Student: The target is a DUF2141 domain-containing protein from Bacteroidota.

Target sequence: MTSIKTTYNKNSKTLLLSFVILFFSFFSYAQESNTYNVTVTINNVKNSNGVVLLGLHNNTTFMKTKALKNVKSKIEDNKIHITFKDVKPGDYAIMAVHDENENNRMDFDSSGMPKESYGMSNNPMSYGPPQYGDAKFTVTDKDLKLNIRF

Starting nanobody: QVQLVESGGGSVQAGGSLRLSCAASGYTSRLVRWGWFRQAPGKEREGVAALRVRGGTTYYADSVKGRFTVSLDNAKNTVYLQMNSLKPEDTALYYCAAIVMTFNEDTPAKFTTYWGQGTQVTVSA

Folding the sequences together gives this model.
Amino acid sequence: MTSIKTTYNKNSKTLLLSFVILFFSFFSYAQESNTYNVTVTINNVKNSNGVVLLGLHNNTTFMKTKALKNVKSKIEDNKIHITFKDVKPGDYAIMAVHDENENNRMDFDSSGMPKESYGMSNNPMSYGPPQYGDAKFTVTDKDLKLNIRF
Amino acid sequence: QVQLVESGGGSVQAGGSLRLSCAASGYTSRLVRWGWFRQAPGKEREGVAALRVRGGTTYYADSVKGRFTVSLDNAKNTVYLQMNSLKPEDTALYYCAAIVMTFNEDTPAKFTTYWGQGTQVTVSA
Repeated sequence: MTSIKTTYNKNSKTLLLSFVILFFSFFSYAQESNTYNVTVTINNVKNSNGVVLLGLHNNTTFMKTKALKNVKSKIEDNKIHITFKDVKPGDYAIMAVHDENENNRMDFDSSGMPKESYGMSNNPMSYGPPQYGDAKFTVTDKDLKLNIRF
Repeated sequence: QVQLVESGGGSVQAGGSLRLSCAASGYTSRLVRWGWFRQAPGKEREGVAALRVRGGTTYYADSVKGRFTVSLDNAKNTVYLQMNSLKPEDTALYYCAAIVMTFNEDTPAKFTTYWGQGTQVTVSA
């Protein structure tokens, strides 16, 4: 009687601990699944030729290396509307470039000057090159809608 | 490589005008922005005016707004700074800056700034 009771209590505590561990693992997994959409509009594309290339960056990739996410948008009526899906909470910057001939290279007008437009999140006014801190925005707990101007 | 040559600096009396020029040569096909900067003795370099090549959007420091005008001649790869109603505090070494953008599908846009050697503007009382 006492030995069976002691053994039974040991097994019950082991089973309860196992359920608690599985329960915590389930909650940890559920918490990691929250992501948000970042939707970008640009309403002043010069023309509807080619595509707009957009890169979602953080502080380590901005103007240094490949973006965390890249999207390519078709152009309709000189505008774009496109979404970065599955964005985790954090700080980011977006760079956008109009690639008029879809060759990932600068185009030229008849005067030899470049025709490519660029823009970035927050539309900063700057005398110098783009800075991450000026373009930075934060994803927290909801989807975002951003307007970028070329 | 892009080379920038400024000209048009000099000495004028307060209330006078000067027009600075900055001509770009070399591989200029990727210029996306021009800027004018200045540095007075003992001060940090500051932005004065800027212009986006596409669309022609201009930016001005508050200290020069209404007095200075930046403009671009696309055919000559030359940017101008028209300086009117000059004041002694406008005395500085003026630098032209050209900003080049590159991109490809694997590398996000990169920006490189090229600087001129500067041209002196002196405004006497």

Tutor: All the structures here are predictions, and the binding outcomes are computed from them rather than measured.

Student: Numbering the nanobody sequentially, what do S29L in CDR1 and T113F in CDR3 do?

Tutor: Predicted affinity is lower. Binder S29 rests against target F108, while binder T113 only grazes target P129. The model cannot place the variant reliably, so neither larger side chain can be singled out.

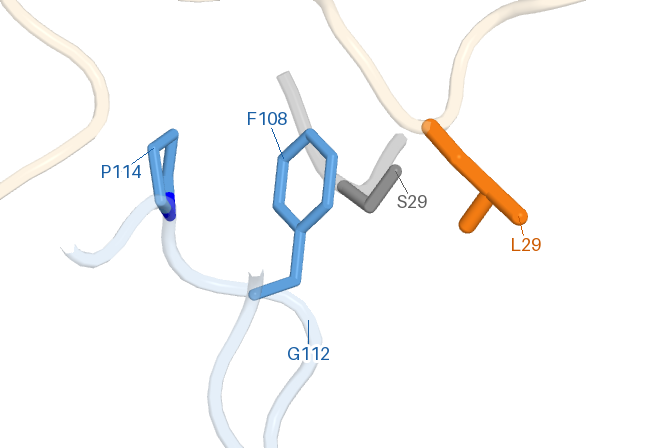
Binder S29L near target F108, G112 and P114, with the old side chain gray, the new one orange and target residues blue. Throughout, dashed lines are the polar contacts of just the one model drawn; the text goes by what most predictions agree on, which may be fewer bonds.

Student: What about V32L in CDR1 with R52A in CDR2?

Tutor: That scores below the running best, still the starting design. Both original residues contact target Y118, and binder R52 also hydrogen-bonds to its backbone. Alanine's side chain cannot make that bond, a possible cost, though the new arrangement is uncertain.

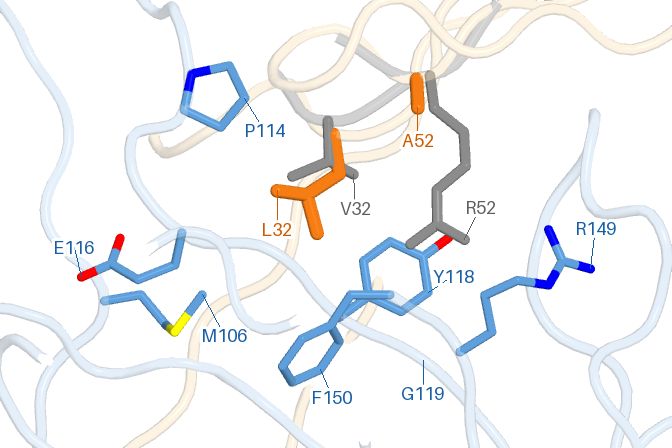
Binder V32L and R52A, with target residues including P114, E116 and Y118.

Student: And L31R alone, in CDR1?

Tutor: It is much less likely to bind, by the model. Binder L31 hardly reaches target P114, so its contacts don't explain the drop, and no dependable complex emerges.

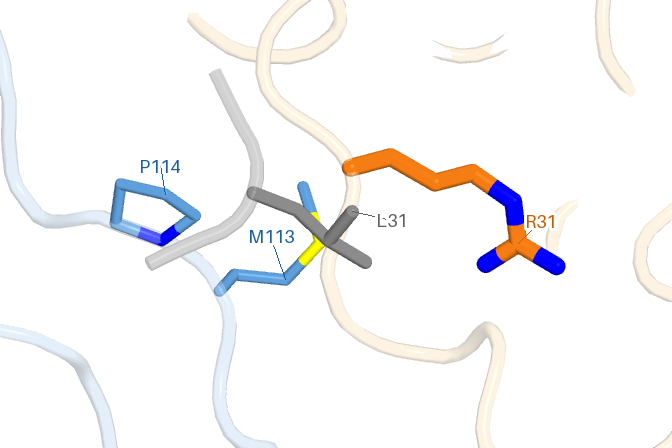
Binder L31R beside target M113 and P114.

Student: How do F103D and F111L fare in CDR3?

Tutor: They are predicted to be very harmful together. Binder F103 lies against target L53, V97, D99, N104 and E116, and binder F111 against target M63, M95, Y118 and P130. The new pose is unreliable, but aspartate might be repelled by the acidic neighbors, and leucine offers less surface than a ring.

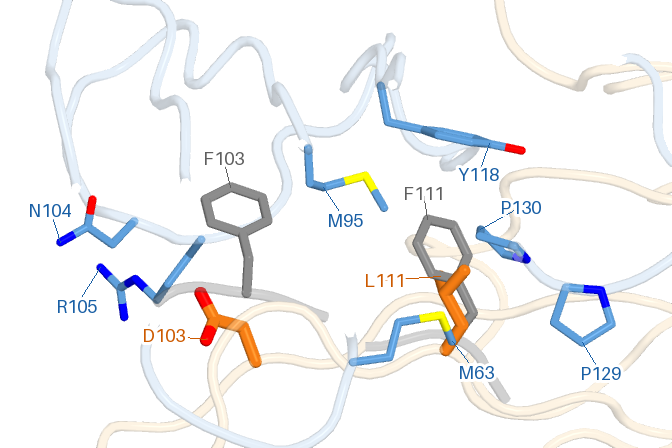
Binder F103D and F111L laid onto the earlier design's pose, with target residues including M63, M95, N104 and Y118.

Student: What does F111I do by itself?

Tutor: Predicted affinity is far lower, with no trustworthy pose. Isoleucine is still hydrophobic, so the target's methionines, tyrosine and proline probably favor the breadth and flatness of phenylalanine.

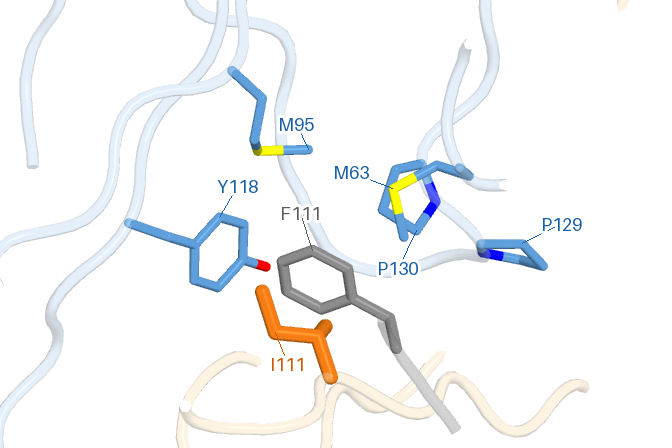
Binder F111I among target M63, M95, Y118, P129 and P130.

Student: How about Y59R in CDR2 with M101Q in CDR3?

Tutor: The pair is predicted to be harmless, scoring about level, and the running best stays. Binder R59 keeps the tyrosine's contact with target M125 and adds hydrogen bonds to that residue's backbone and to target Y127. Binder Q101 leaves target V97 and Y118 for M106. Gains and losses may cancel.

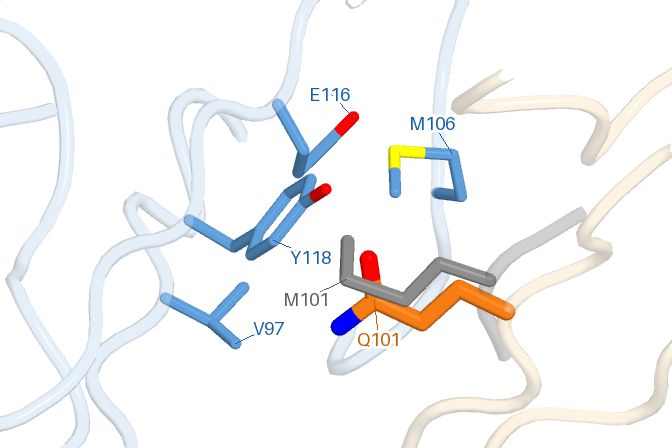
Binder M101Q near target V97, M106, E116 and Y118.

Student: What happens with F103Y and T113I, both in CDR3?

Tutor: The design is predicted to bind worse, and its placement is unclear. The added hydroxyl might crowd the site around target V97 and D99, but replacing binder T113, at the interface's edge, could also contribute.

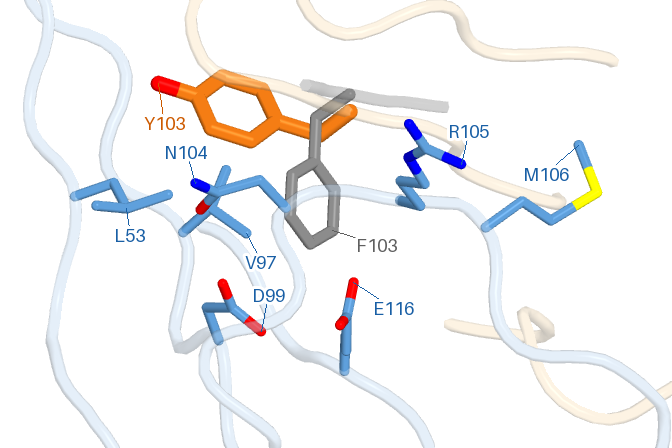
Binder F103Y with target residues including L53, V97, D99 and N104.

Student: And A109R with F111Q, in the same loop?

Tutor: They score far below the running best. Both original residues touch target M95. The complex is unresolved, but charged and polar replacements plausibly suit that greasy surface poorly.

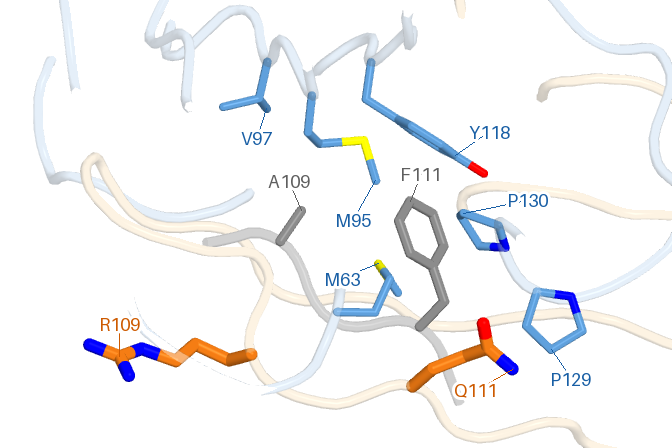
Binder A109R and F111Q with target residues including M63, M95 and Y118.

Student: What about F111V?

Tutor: It is predicted to be very harmful and yields no settled pose. Like isoleucine, valine branches near the backbone and probably cannot span the patch from target M63 to Y118.

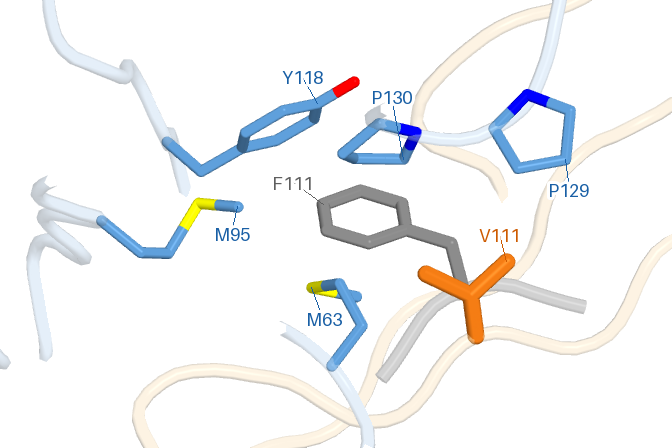
Binder F111V among target M63, M95, Y118, P129 and P130.

Student: How does R33Y in CDR1 do with A109T in CDR3?

Tutor: By the model, that design is far less likely to bind. Binder R33 hydrogen-bonds to target Y118 and the backbone of S126, which a rigid tyrosine may not manage. Threonine also adds bulk beside target M95. With no credible pose, the causes stay unresolved.

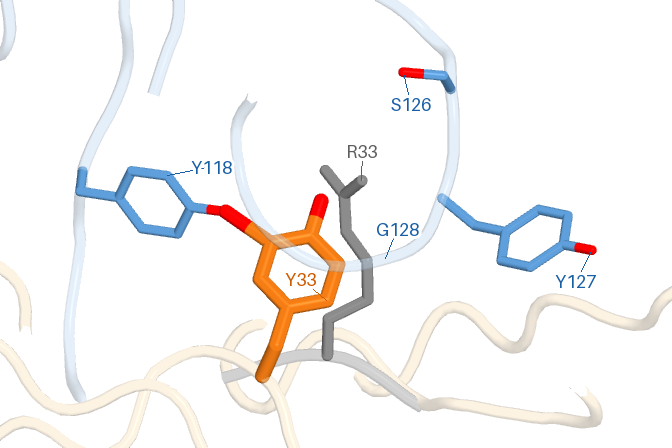
Binder R33Y near target Y118, S126, Y127 and G128.

Student: And R30Y in CDR1 with R52Y in CDR2?

Tutor: Predicted affinity is much lower. Binder R30 leans on target M106, and binder R52 bonds to the backbone of target Y118. Rings may fit badly where flexible arginines reach, though the variant's structure is too uncertain to tell.

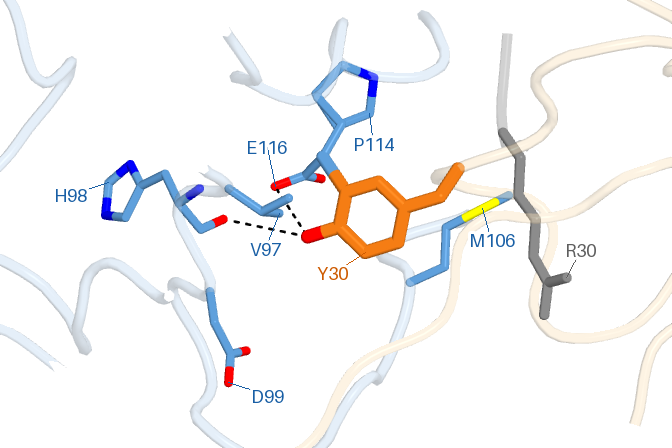
Binder R30Y with target residues including D99, M106 and P114.

Student: What does I99Y do in CDR3?

Tutor: It is predicted to be helpful and becomes the running best. Binder Y99 keeps isoleucine's contacts with target G128 and P129 and adds a hydrogen bond to the backbone of target Y127. Binder V32 also gains target M106 and P114, although binder A109 loses target M95. A ring tipped with a hydroxyl seems to suit this loop's exposed backbone.

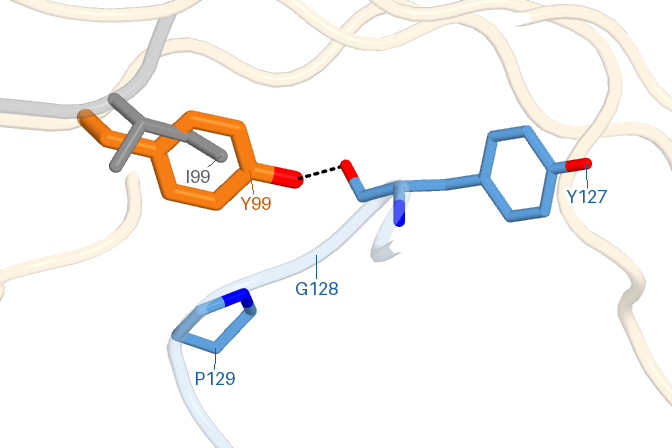
Binder I99Y beside target Y127, G128 and P129.

Student: With Y99 carried forward, what about F103S?

Tutor: It scores below the running best. Binder F103 here contacts target L53, V97, D99, N104, R105, M106 and E116. Serine hydrogen-bonds to the backbone of target M106 but touches only that residue and F108. The pose shifts, and binder R52 loses target Y118. One new bond apparently cannot replace a filled site.

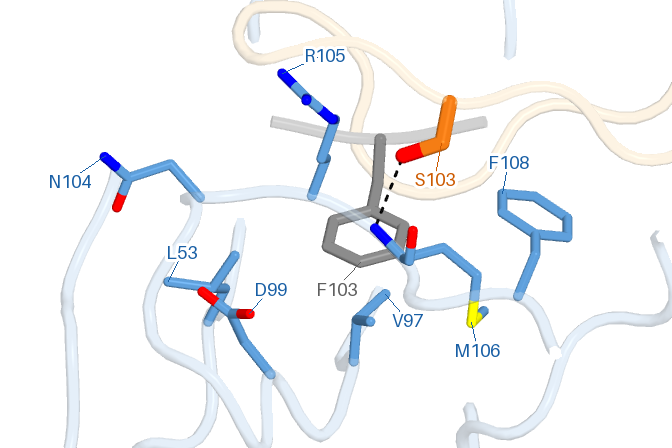
Binder F103S with target residues including V97, M106 and F108.

Student: And P108Y with F111Y, in CDR3?

Tutor: The design is predicted to bind far worse and cannot be placed with confidence. Binder P108 nestles against target L53, L54 and G55, its backbone bonded to target H57. Tyrosine could disturb that fit, or the hydroxyl at binder position 111 could be unwelcome near target M63 and P130.

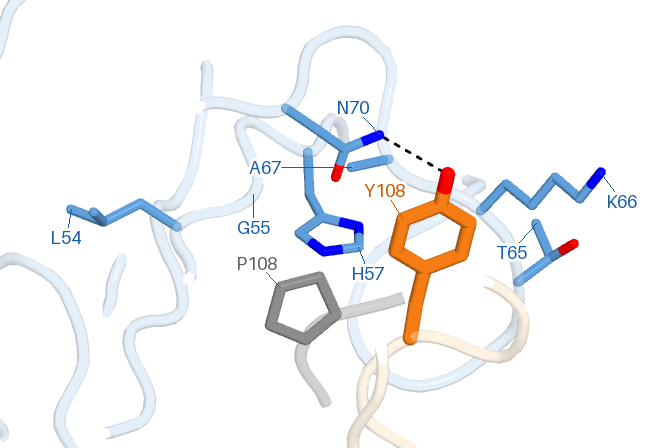
Binder P108Y with target residues including L54, G55 and H57.

Student: What about R33K in CDR1 with F103L in CDR3?

Tutor: Predicted affinity is far higher, and both substitutions join the running best. Binder K33 gives up arginine's bond to target Y118, keeps the one to the S126 backbone, and adds bonds to the S126 side chain and G128 backbone. Binder L103 retains all of phenylalanine's neighbors except target L53. Binder T107 also gains a backbone bond to target H57. Lysine's compact tip may suit the loop, and leucine may let CDR3 settle, but neither can take the credit alone.

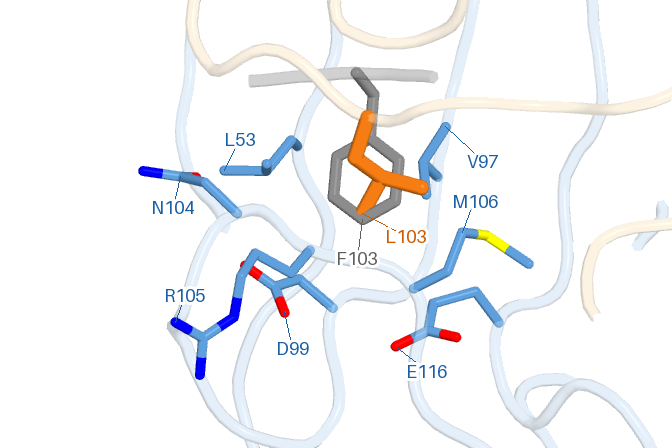
Binder F103L with target residues including V97, D99, M106 and E116.

Student: How do D106E and K110E fare in CDR3?

Tutor: They score above the running best and are kept. Binder E106 preserves aspartate's contact with target K66 and its backbone bond with target A67. Binder K110 only skims target M63 and K64, and E110 has no lasting contact. Elsewhere, binder E105 gains target N104, and binder F111 regains target M95. Extra negative charge near the target's lysines may help, but direct contacts explain little.

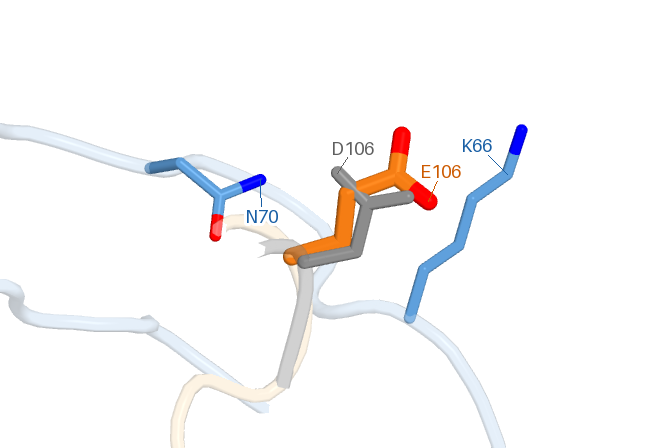
Binder D106E near target K66 and N70.

Student: Which design is best overall?

Tutor: The one carrying R33K, I99Y, F103L, D106E and K110E. It is predicted to bind far better than the start, with a confidently modelled interface.

Final sequence: QVQLVESGGGSVQAGGSLRLSCAASGYTSRLVKWGWFRQAPGKEREGVAALRVRGGTTYYADSVKGRFTVSLDNAKNTVYLQMNSLKPEDTALYYCAAYVMTLNEETPAEFTTYWGQGTQVTVSA

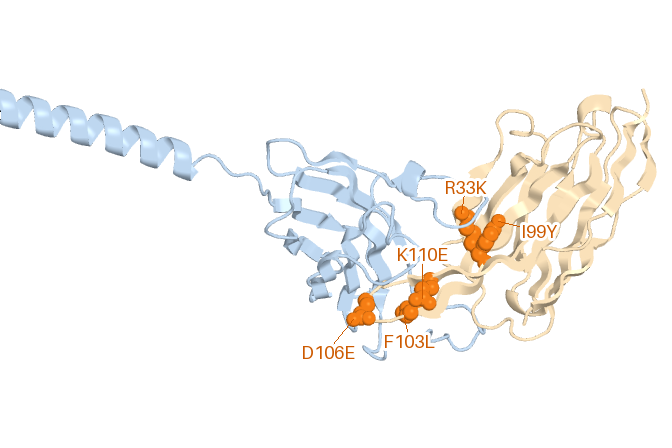
The whole final complex, with the target pale blue, the binder pale orange and side chains that differ from the start as orange spheres.

Student: So what does this target want from a binder?

Tutor: The predictions favor phenylalanine at binder position 111, against target M63, M95, Y118 and P130, and a substantial hydrophobic side chain at 103, near target V97 and M106. Leucine serves there in combination with binder K33. Along target S126 to G128, they favor hydrogen-bond donors that reach the backbone, as binder K33 and Y99 do.

More tentatively, since these positions change only in pairs, they favor keeping binder R52 against target Y118, compact residues at binder 108 and 109, and glutamates at 106 and 110. The clearest things to avoid are isoleucine or valine at binder 111, serine at 103 and arginine at 31.